# Side-chain edits in a nanobody against a cupin domain protein

The target was the (S)-ureidoglycine aminohydrolase cupin domain-containing protein.

Target sequence: MSTTKWIDTDEYPLDHEPIEDWQRVDGSAAAGDEDSAARGEPTTAFAQLGTIAGADYGLWEMKAGTMRDVEGEEVFLVIRGTGRIDFDEPALAPIELAPGSLVRLEDGMKTRWYVDEAPLRKLFIAPSD

Starting nanobody, numbered sequentially along the chain: EVQLVESGGGVVQPGGSLRLSCAASGFIFYAHVMYWYRQAAGIERELIASIVGDVYEDYVDSVKGRFTISRDNSENTMYLQMNSLRAEDTGLYYCASARMRSGSVPGNANDYWGQGTLVTVSS

Backbone model:
């Protein structure tokens, strides 16, 4: 017998991976003395949970640290953790993130993410391909 | 449904230039990292350039300074400007894409591939 689809968003397991080289805020090749883990660089994790009405929804999280990103159209709700988003383009006031923060991102925003109390976990909703 | 269609390949002399295009449809173009790959005969397909958004470009060493990747998100089109072409640049050139997941892309798992366009550099 099947049941309706549900998960515990706090406990849902996510598999982390290193950030990409382009996401490193201070990732100069000239620094070449140690790898990303030795500098305490964050990892991220992602799972798509489903689709509804032309939108994908799922979970994302980031461990403590800093990364830059290029955003797509998305709304997200912070479930756990704290941090901040700085907006490099367009220039917008930073957003402090905490559980319950609901944020709208637009295509092409250039951001920097800072996570203090880790992991910062969000439920995201974004247009499907 | 989903299409990536390369064009602009051809025969060119060493030192010449070509501009490749990749027209995309059927997916949210801006939400994808876009890539150029090339494949010479008898060799594995090689990633040569990538672009995230319209700003973060990366290149394999053998093409740095000679090739420029770009994209026009309003036209759903990616480009590769190839200058100072060499015989070793001969091959089939593919565009590919992968959906960004909060700025991350799982390694080696491209969602979509083009059919390729042939570039021949011969004296």
């Amino acid at each position: 017998m099947s049941t309706t689809k549900w998960i515990d968003t706090d406990e849902y397991p996510l598999d982390h991976e290193p950030i990409e080289d382009w996401q490193r805020v201070d990732g100069s090749a000239a620094a070449g003395d140690e790898d990303s883990a030795a500098r305490g660089e964050p990892t991220t994790a992602f799972a798509q949970l489903g689709t509804i009405a032309g939108a994908d929804y799922g979970l994302w999280e980031m461990k403590a640290g800093t990364m830059r990103d290029v955003e797509g159209e998305e709304v997200f709700l912070v479930i756990r953790g704290t941090g901040r988003i700085d907006f490099d383009e367009p220039a917008l006031a930073p957003i402090e993130l905490a559980p319950g923060s609901l944020v709208r991102l637009e295509d092409g925003m250039k951001t920097r993410w800072y996570v203090d109390e880790a992991p910062l976990r969000k439920l995201f909703i974004a247009p499907s391909d | 449904e989903v299409q990536l269609v390369e064009s602009g390949g051809g025969v060119v002399q060493p030192g010449g230039s070509l501009r490749l295009s990749c027209a995309a449809s059927g997916f949210i173009f801006y939400a994808h990292v876009m890539y150029w790959y090339r494949q010479a005969a008898g060799i594995e397909r090689e990633l040569i350039a990538s672009i995230v958004g319209d700003v973060y470009e990366d290149y394999v060493d053998s093409v740095k300074g000679r090739f420029t990747i770009s994209r026009d998100n309003s036209e759903n089109t990616m480009y590769l400007q190839m200058n100072s072409l060499r015989a070793e640049d001969t091959g089939l050139y593919y565009c590919a894409s992968a959906r960004m997941r909060s700025g991350s892309v799982p390694g080696n798992a491209n969602d979509y591939w083009g059919q390729g366009t042939l570039v021949t550099v011969s004296s």

All structures and binding outcomes here were predicted by a model, and experiments might show otherwise.

## CDR1 beside target Asp107

The first round changed binder Tyr30 to Ser, and predicted binding was stronger. The tyrosine had rested against Asp107 in a target loop, whereas the serine formed a hydrogen bond with it. A small side chain probably fitted beside this loop more easily than an aromatic ring. The variant became the parent, the best design so far and the basis for further edits.

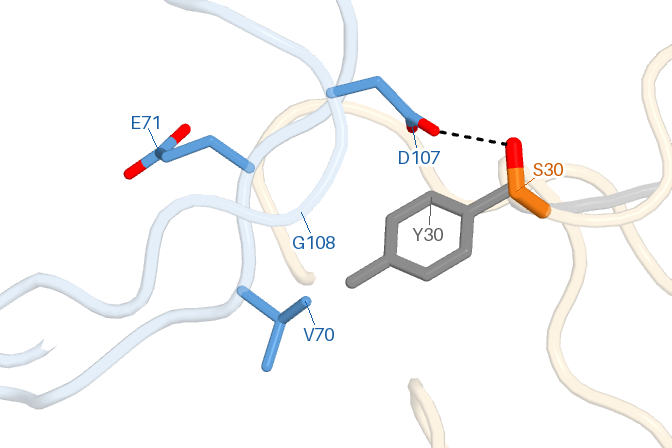
Binder Tyr30 to Ser, with the old side chain in gray, the new one in orange, and target Val70, Glu71, Asp107 and Gly108 in blue. Dashes in these pictures mark polar contacts in a single prediction; some don't hold up in repeat predictions, and the text doesn't count them.

## Contacts across CDR1, CDR2 and CDR3

Round 2 combined binder Tyr56 to Met with Arg99 to Gln. Predicted affinity decreased sharply. In the parent, Tyr56 of CDR2 lay against target Trp22, Arg68 and Val70, while Arg99 of CDR3 formed a salt bridge with target Asp129 and a hydrogen bond to the Pro127 backbone. The variant could not be placed reliably, and losing the ring, the charge or both could have been responsible.

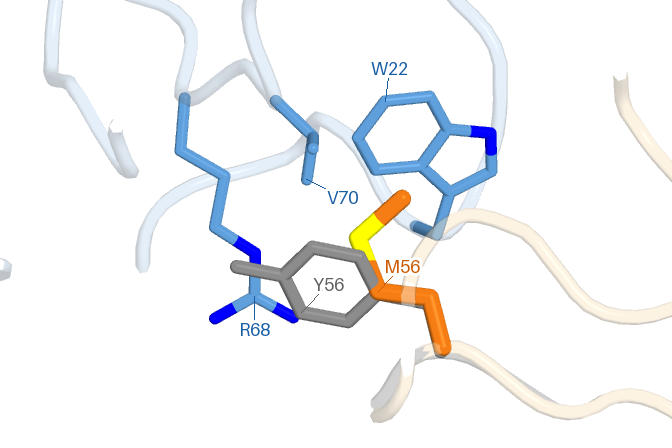
Binder Tyr56 to Met, overlaid on the parent's pose, with target Trp22, Arg68 and Val70.

In round 3, binder Tyr56 to Lys and Arg101 to Gln together gave weaker predicted binding. The edits removed the ring beside target Trp22 and shortened the side chain that had leaned on target Phe46. Poorer packing against these aromatic residues was a plausible cause, although no dependable pose emerged and the two effects could not be separated.

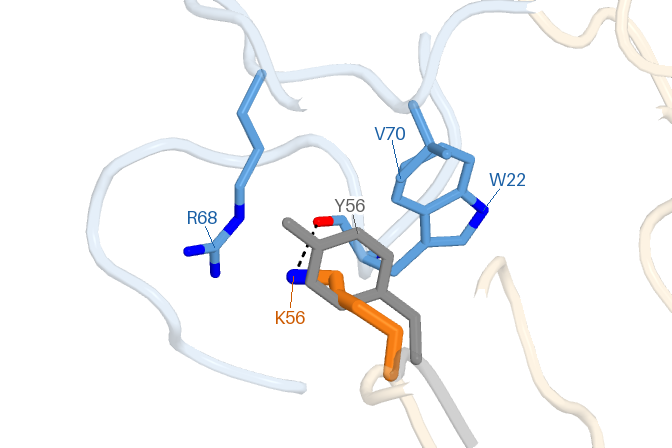
Binder Tyr56 to Lys, with target Trp22, Arg68 and Val70.

Round 4 changed binder Ser30 to Arg, and the variant was predicted to bind much more weakly. The serine had hydrogen-bonded to target Asp107, and the arginine's contacts were uncertain. Although a positive charge might seem a natural partner for aspartate, the result suggested that size mattered more here.

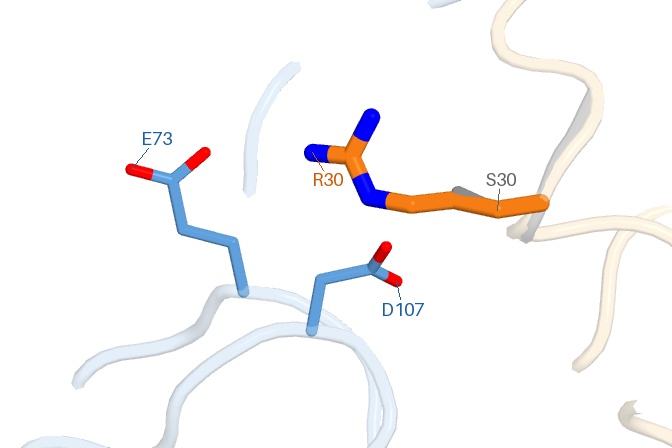
Binder Ser30 to Arg, superimposed on the parent's pose, with target Glu73 and Asp107.

With binder Val52 to Tyr in round 5, predicted affinity decreased greatly. This CDR2 valine had sat against Trp22 in a target helix. The model found no convincing arrangement for the variant, perhaps because a space suited to a compact hydrophobic group could not take a phenol ring.

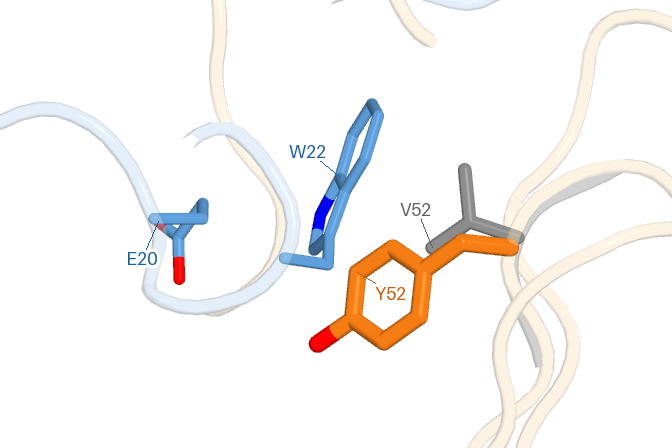
Binder Val52 to Tyr, overlaid on the parent's pose, with target Glu20 and Trp22.

Round 6 changed binder Ile28 to Thr in CDR1, and predicted binding was weaker. The isoleucine had touched target Pro127 and Asp129, with its backbone hydrogen-bonded to the latter. Threonine offers the same backbone but less nonpolar surface, so reduced packing was a likely explanation, though the variant's pose was too uncertain to confirm it.

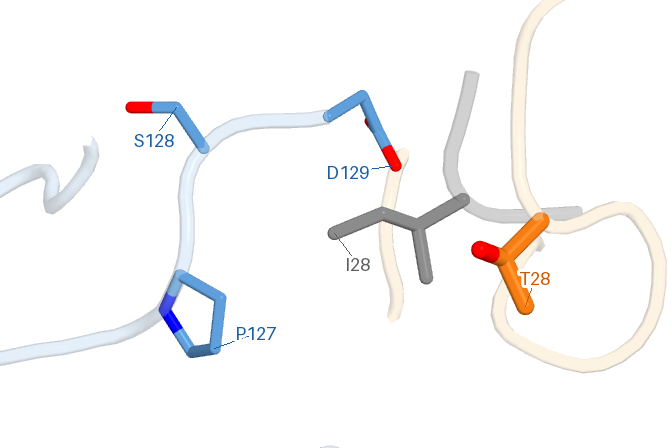
Binder Ile28 to Thr, with target Pro127, Ser128 and Asp129.

The edit in round 7, binder Ser102 to Val, made predicted binding far weaker. This CDR3 serine had lain against Trp60 on a target strand, and the valine variant had no trustworthy placement. A neighbouring tryptophan does not necessarily make a site hydrophobic, and the position may have needed serine's hydroxyl, its small size or both.

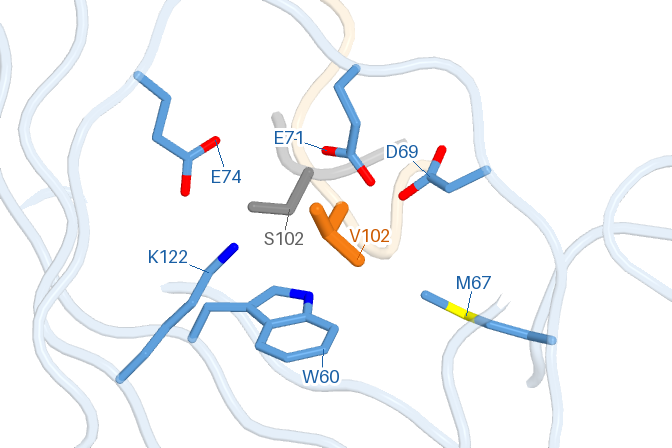
Binder Ser102 to Val, with target Trp60, Met67, Asp69, Glu71, Glu74 and Lys122.

Round 8 paired binder Arg99 to Lys with Ser104 to Asp, and predicted affinity decreased steeply. Lysine retained the charge that had paired with target Asp129, but lacked the broad guanidinium group suited to bonding with the Pro127 backbone as well. Aspartate added a charge where the serine had only grazed target Gln23 and Thr44. Without a reliable structure, neither edit could be singled out.

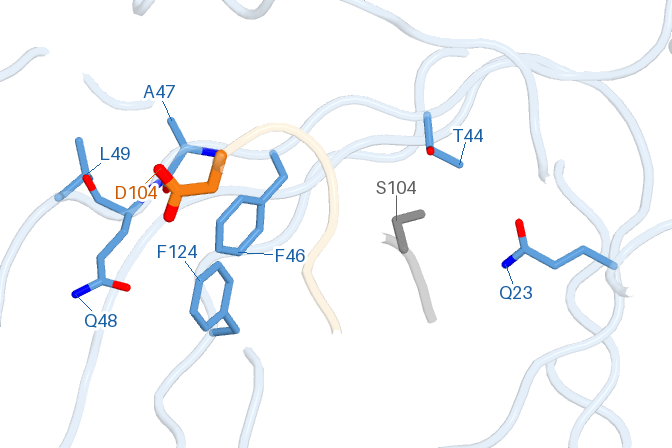
Binder Ser104 to Asp, overlaid on the parent's pose, with target residues including Gln23, Thr44 and Phe46.

After binder Tyr112 to Asp in round 9, the nanobody was predicted to bind much more weakly. This CDR3 tyrosine had made only glancing contact with target Asp129, and the variant's position was unresolved, so the contacts did not explain so large a loss. Repulsion between the aspartates or an altered loop shape were possibilities. The parent still carried only Tyr30 to Ser.

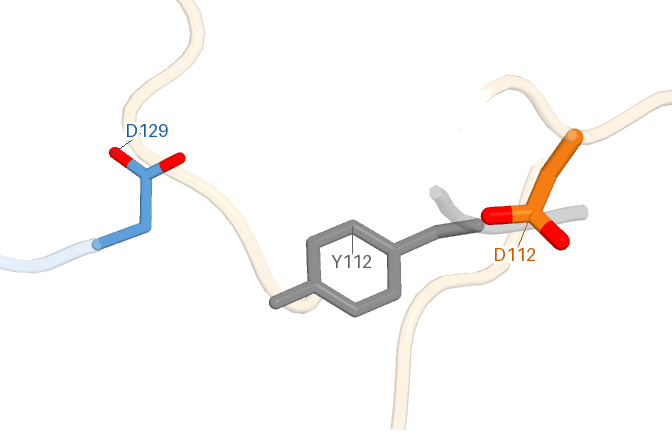
Binder Tyr112 to Asp, with target Asp129.

## The target's helix and loops

Round 10 introduced binder Ile28 to Leu and Asp58 to Lys. Predicted affinity increased, and both edits were carried forward. Leucine preserved the packing against target Pro127 and Asp129 and the backbone hydrogen bond to Asp129. In CDR2, Asp58 had lacked a consistent partner, whereas Lys58 formed a salt bridge with Asp21 in the target helix. That charge pair was an attractive explanation, but neither edit was tested alone.

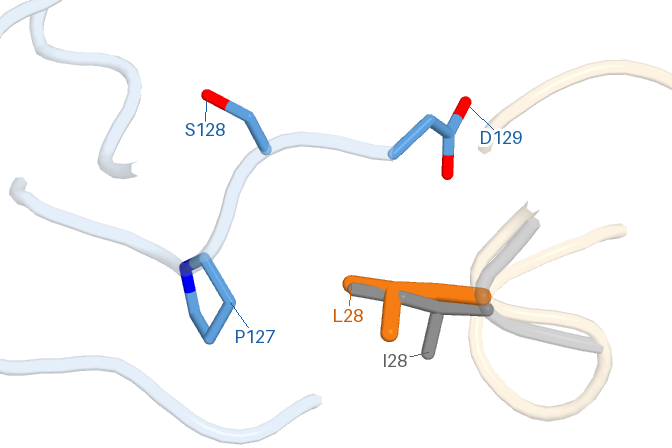
Binder Ile28 to Leu, with target Pro127, Ser128 and Asp129.

In round 11, binder Tyr56 to Met and Arg99 to Met left predicted binding far weaker than the new parent's. Methionine could offer neither a flat ring to target Trp22, Arg68 and Val70 nor a positive charge to target Asp129. Either deficit may have contributed, and the model did not settle on a binding arrangement.

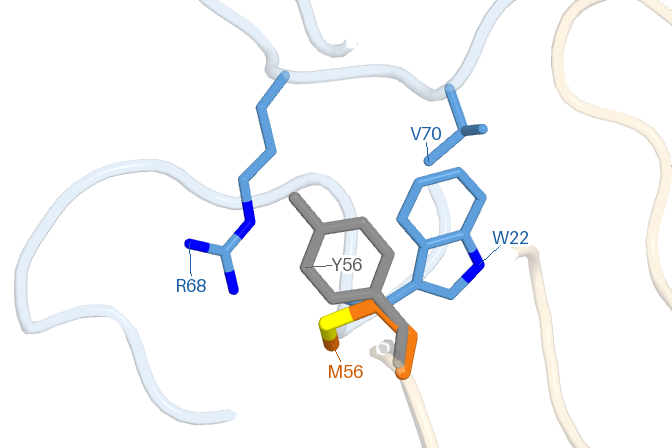
Binder Tyr56 to Met, superimposed on the parent's pose, with target Trp22, Arg68 and Val70.

Round 12 changed binder Ser30 to Thr, and predicted affinity was essentially unchanged. Threonine kept the hydrogen bond to target Asp107, and its extra methyl group was apparently small enough to be tolerated. The parent retained serine.

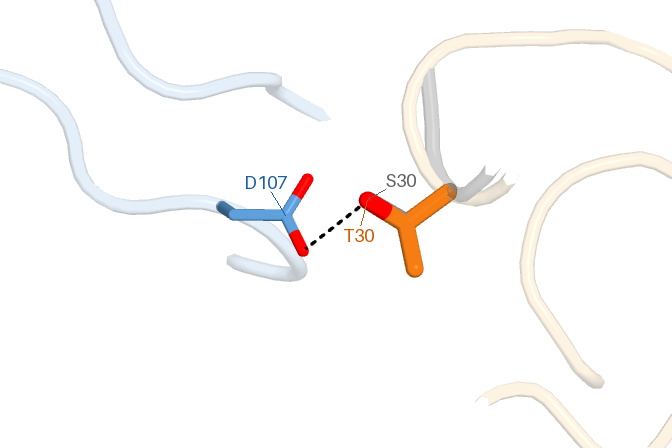
Binder Ser30 to Thr, with target Asp107.

## The target's strands and their surroundings

Round 13 changed binder Arg101 to Tyr, and the variant was predicted to bind much more tightly. The arginine had contacted target Phe46 and formed a salt bridge with target Asp56. Tyrosine instead nestled against Phe46, Gln48, Asp56, Phe124 and Ala126 on the target's strands and hydrogen-bonded to that same aspartate. Binder Pro106 also gained contact with target Phe46. The ring appeared to cover this partly hydrophobic surface better while retaining a polar link, outweighing the lost charge pair. This variant became the parent.

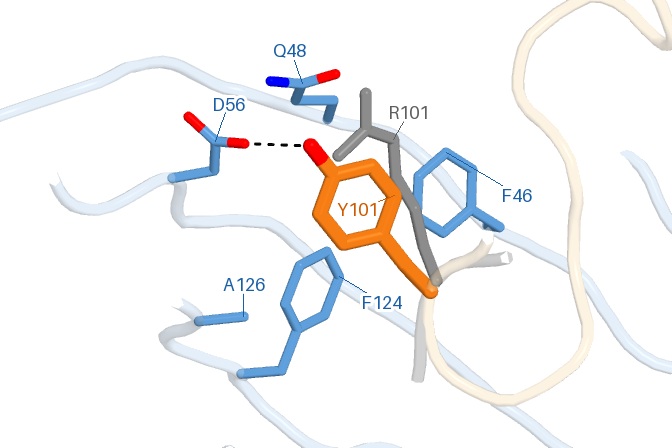
Binder Arg101 to Tyr, with target Phe46, Gln48, Asp56, Phe124 and Ala126.

Binder Val52 to Glu and Arg99 to Leu followed in round 14, with a large decrease in predicted affinity. In this parent, Arg99 formed salt bridges with target Asp56 and Asp129 and bonded to the Pro127 backbone, none of which a leucine side chain could do. Glutamate put a charge where valine had met target Trp22. Both edits were plausibly harmful, but no credible pose was available to distinguish them.

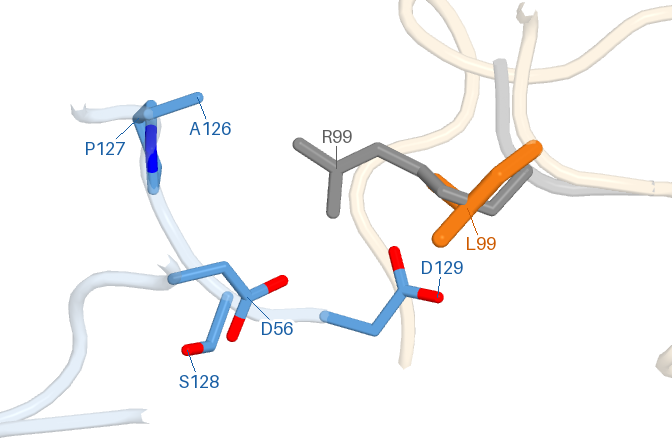
Binder Arg99 to Leu, overlaid on the parent's pose, with target Asp56, Ala126, Pro127, Ser128 and Asp129.

Round 15 changed binder Ser102 to Arg, and predicted binding was weaker. The serine had rested on target Trp60, bonded to it through the backbone, and hydrogen-bonded to target Glu74 and Lys122. Arginine touched target Trp60 and Trp113 and formed salt bridges with Asp69, Glu71 and Glu74. However, it also approached the positive target Lys122, and binder Tyr101 lost contact with target Ala126. Repulsion and disturbed packing may have cost more than the salt bridges returned.

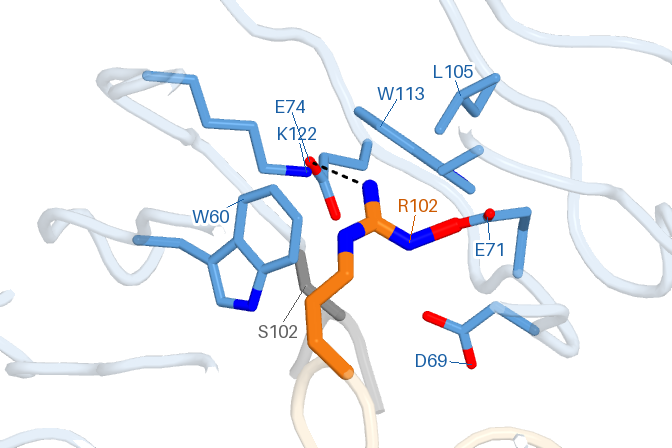
Binder Ser102 to Arg, with target residues including Trp60, Asp69, Glu71, Glu74 and Lys122.

Round 16 combined binder Ser30 to Pro with Ser104 to Thr. Predicted binding stayed about the same, and neither edit was kept. Proline only brushed target Asp107, giving up the hydrogen bond, while threonine lay against target Phe46 as serine had. Unless the edits offset each other, compactness mattered more at binder position 30 than the hydrogen bond did.

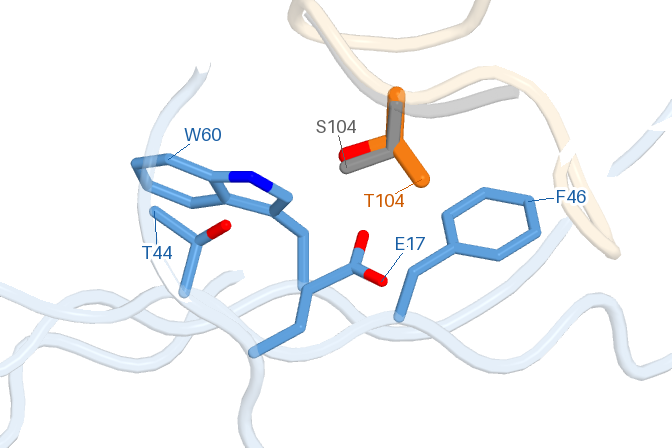
Binder Ser104 to Thr, with target Glu17, Thr44, Phe46 and Trp60.

## Around target Trp22 and Asp129

In round 17, binder Tyr56 to Arg decreased predicted affinity. The tyrosine's packing against target Trp22, Arg68 and Val70 disappeared, and arginine found no stable partner. Binder Lys58 lost its salt bridge to target Asp21, and binder Met100 lost contact with target Trp22. Binder Glu57 now touched that tryptophan but lay near the similarly charged target Glu20. The aromatic ring thus seemed to help position its neighbours.

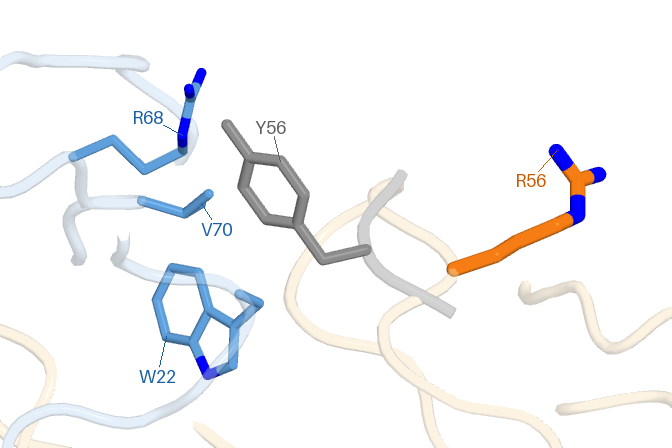
Binder Tyr56 to Arg, with target Trp22, Arg68 and Val70.

Round 18 changed binder Arg99 to Gln, and predicted binding was far weaker. The salt bridges to target Asp56 and Asp129 and the hydrogen bond to the Pro127 backbone gave way to marginal contact. Because this edit stood alone, it suggested that losing the arginine could have explained much of the decline in rounds 2, 8, 11 and 14.

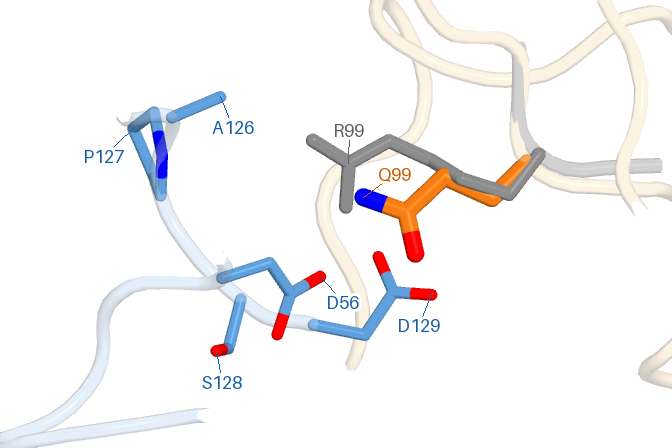
Binder Arg99 to Gln, with target Asp56, Ala126, Pro127, Ser128 and Asp129.

## The interface as a whole

The best design came from round 13 and carried Ile28 to Leu, Tyr30 to Ser, Asp58 to Lys and Arg101 to Tyr. It was predicted to bind much more tightly than the starting nanobody, with a confidently modelled interface.

Final sequence: EVQLVESGGGVVQPGGSLRLSCAASGFLFSAHVMYWYRQAAGIERELIASIVGDVYEKYVDSVKGRFTISRDNSENTMYLQMNSLRAEDTGLYYCASARMYSGSVPGNANDYWGQGTLVTVSS

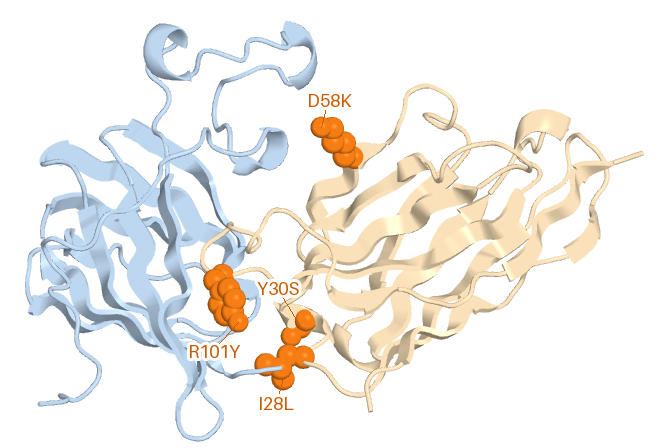
The final complex, with the target in pale blue, the binder in pale orange and side chains that differ from the start as orange spheres.

In the binder's CDR3, the predictions favored arginine at 99 between target Asp56 and Asp129, tyrosine at 101 over target Phe46 and Phe124, and a small, polar serine at 102 beside target Trp60. In CDR2, they favored a compact hydrophobic residue at 52 and an aromatic ring at 56 against target Trp22. Lysine at 58, facing target Asp21, was supported only together with leucine at 28. In CDR1, they favored an aliphatic side chain at 28 and a small one at 30.

The predictions argued against bulk at binder positions 30 and 52, threonine at 28, arginine at 56, valine or arginine at 102, aspartate at 112, and every tested replacement of Arg99. Although the target surface was rich in acidic residues, added positive charge appeared useful only where it left the surrounding packing intact.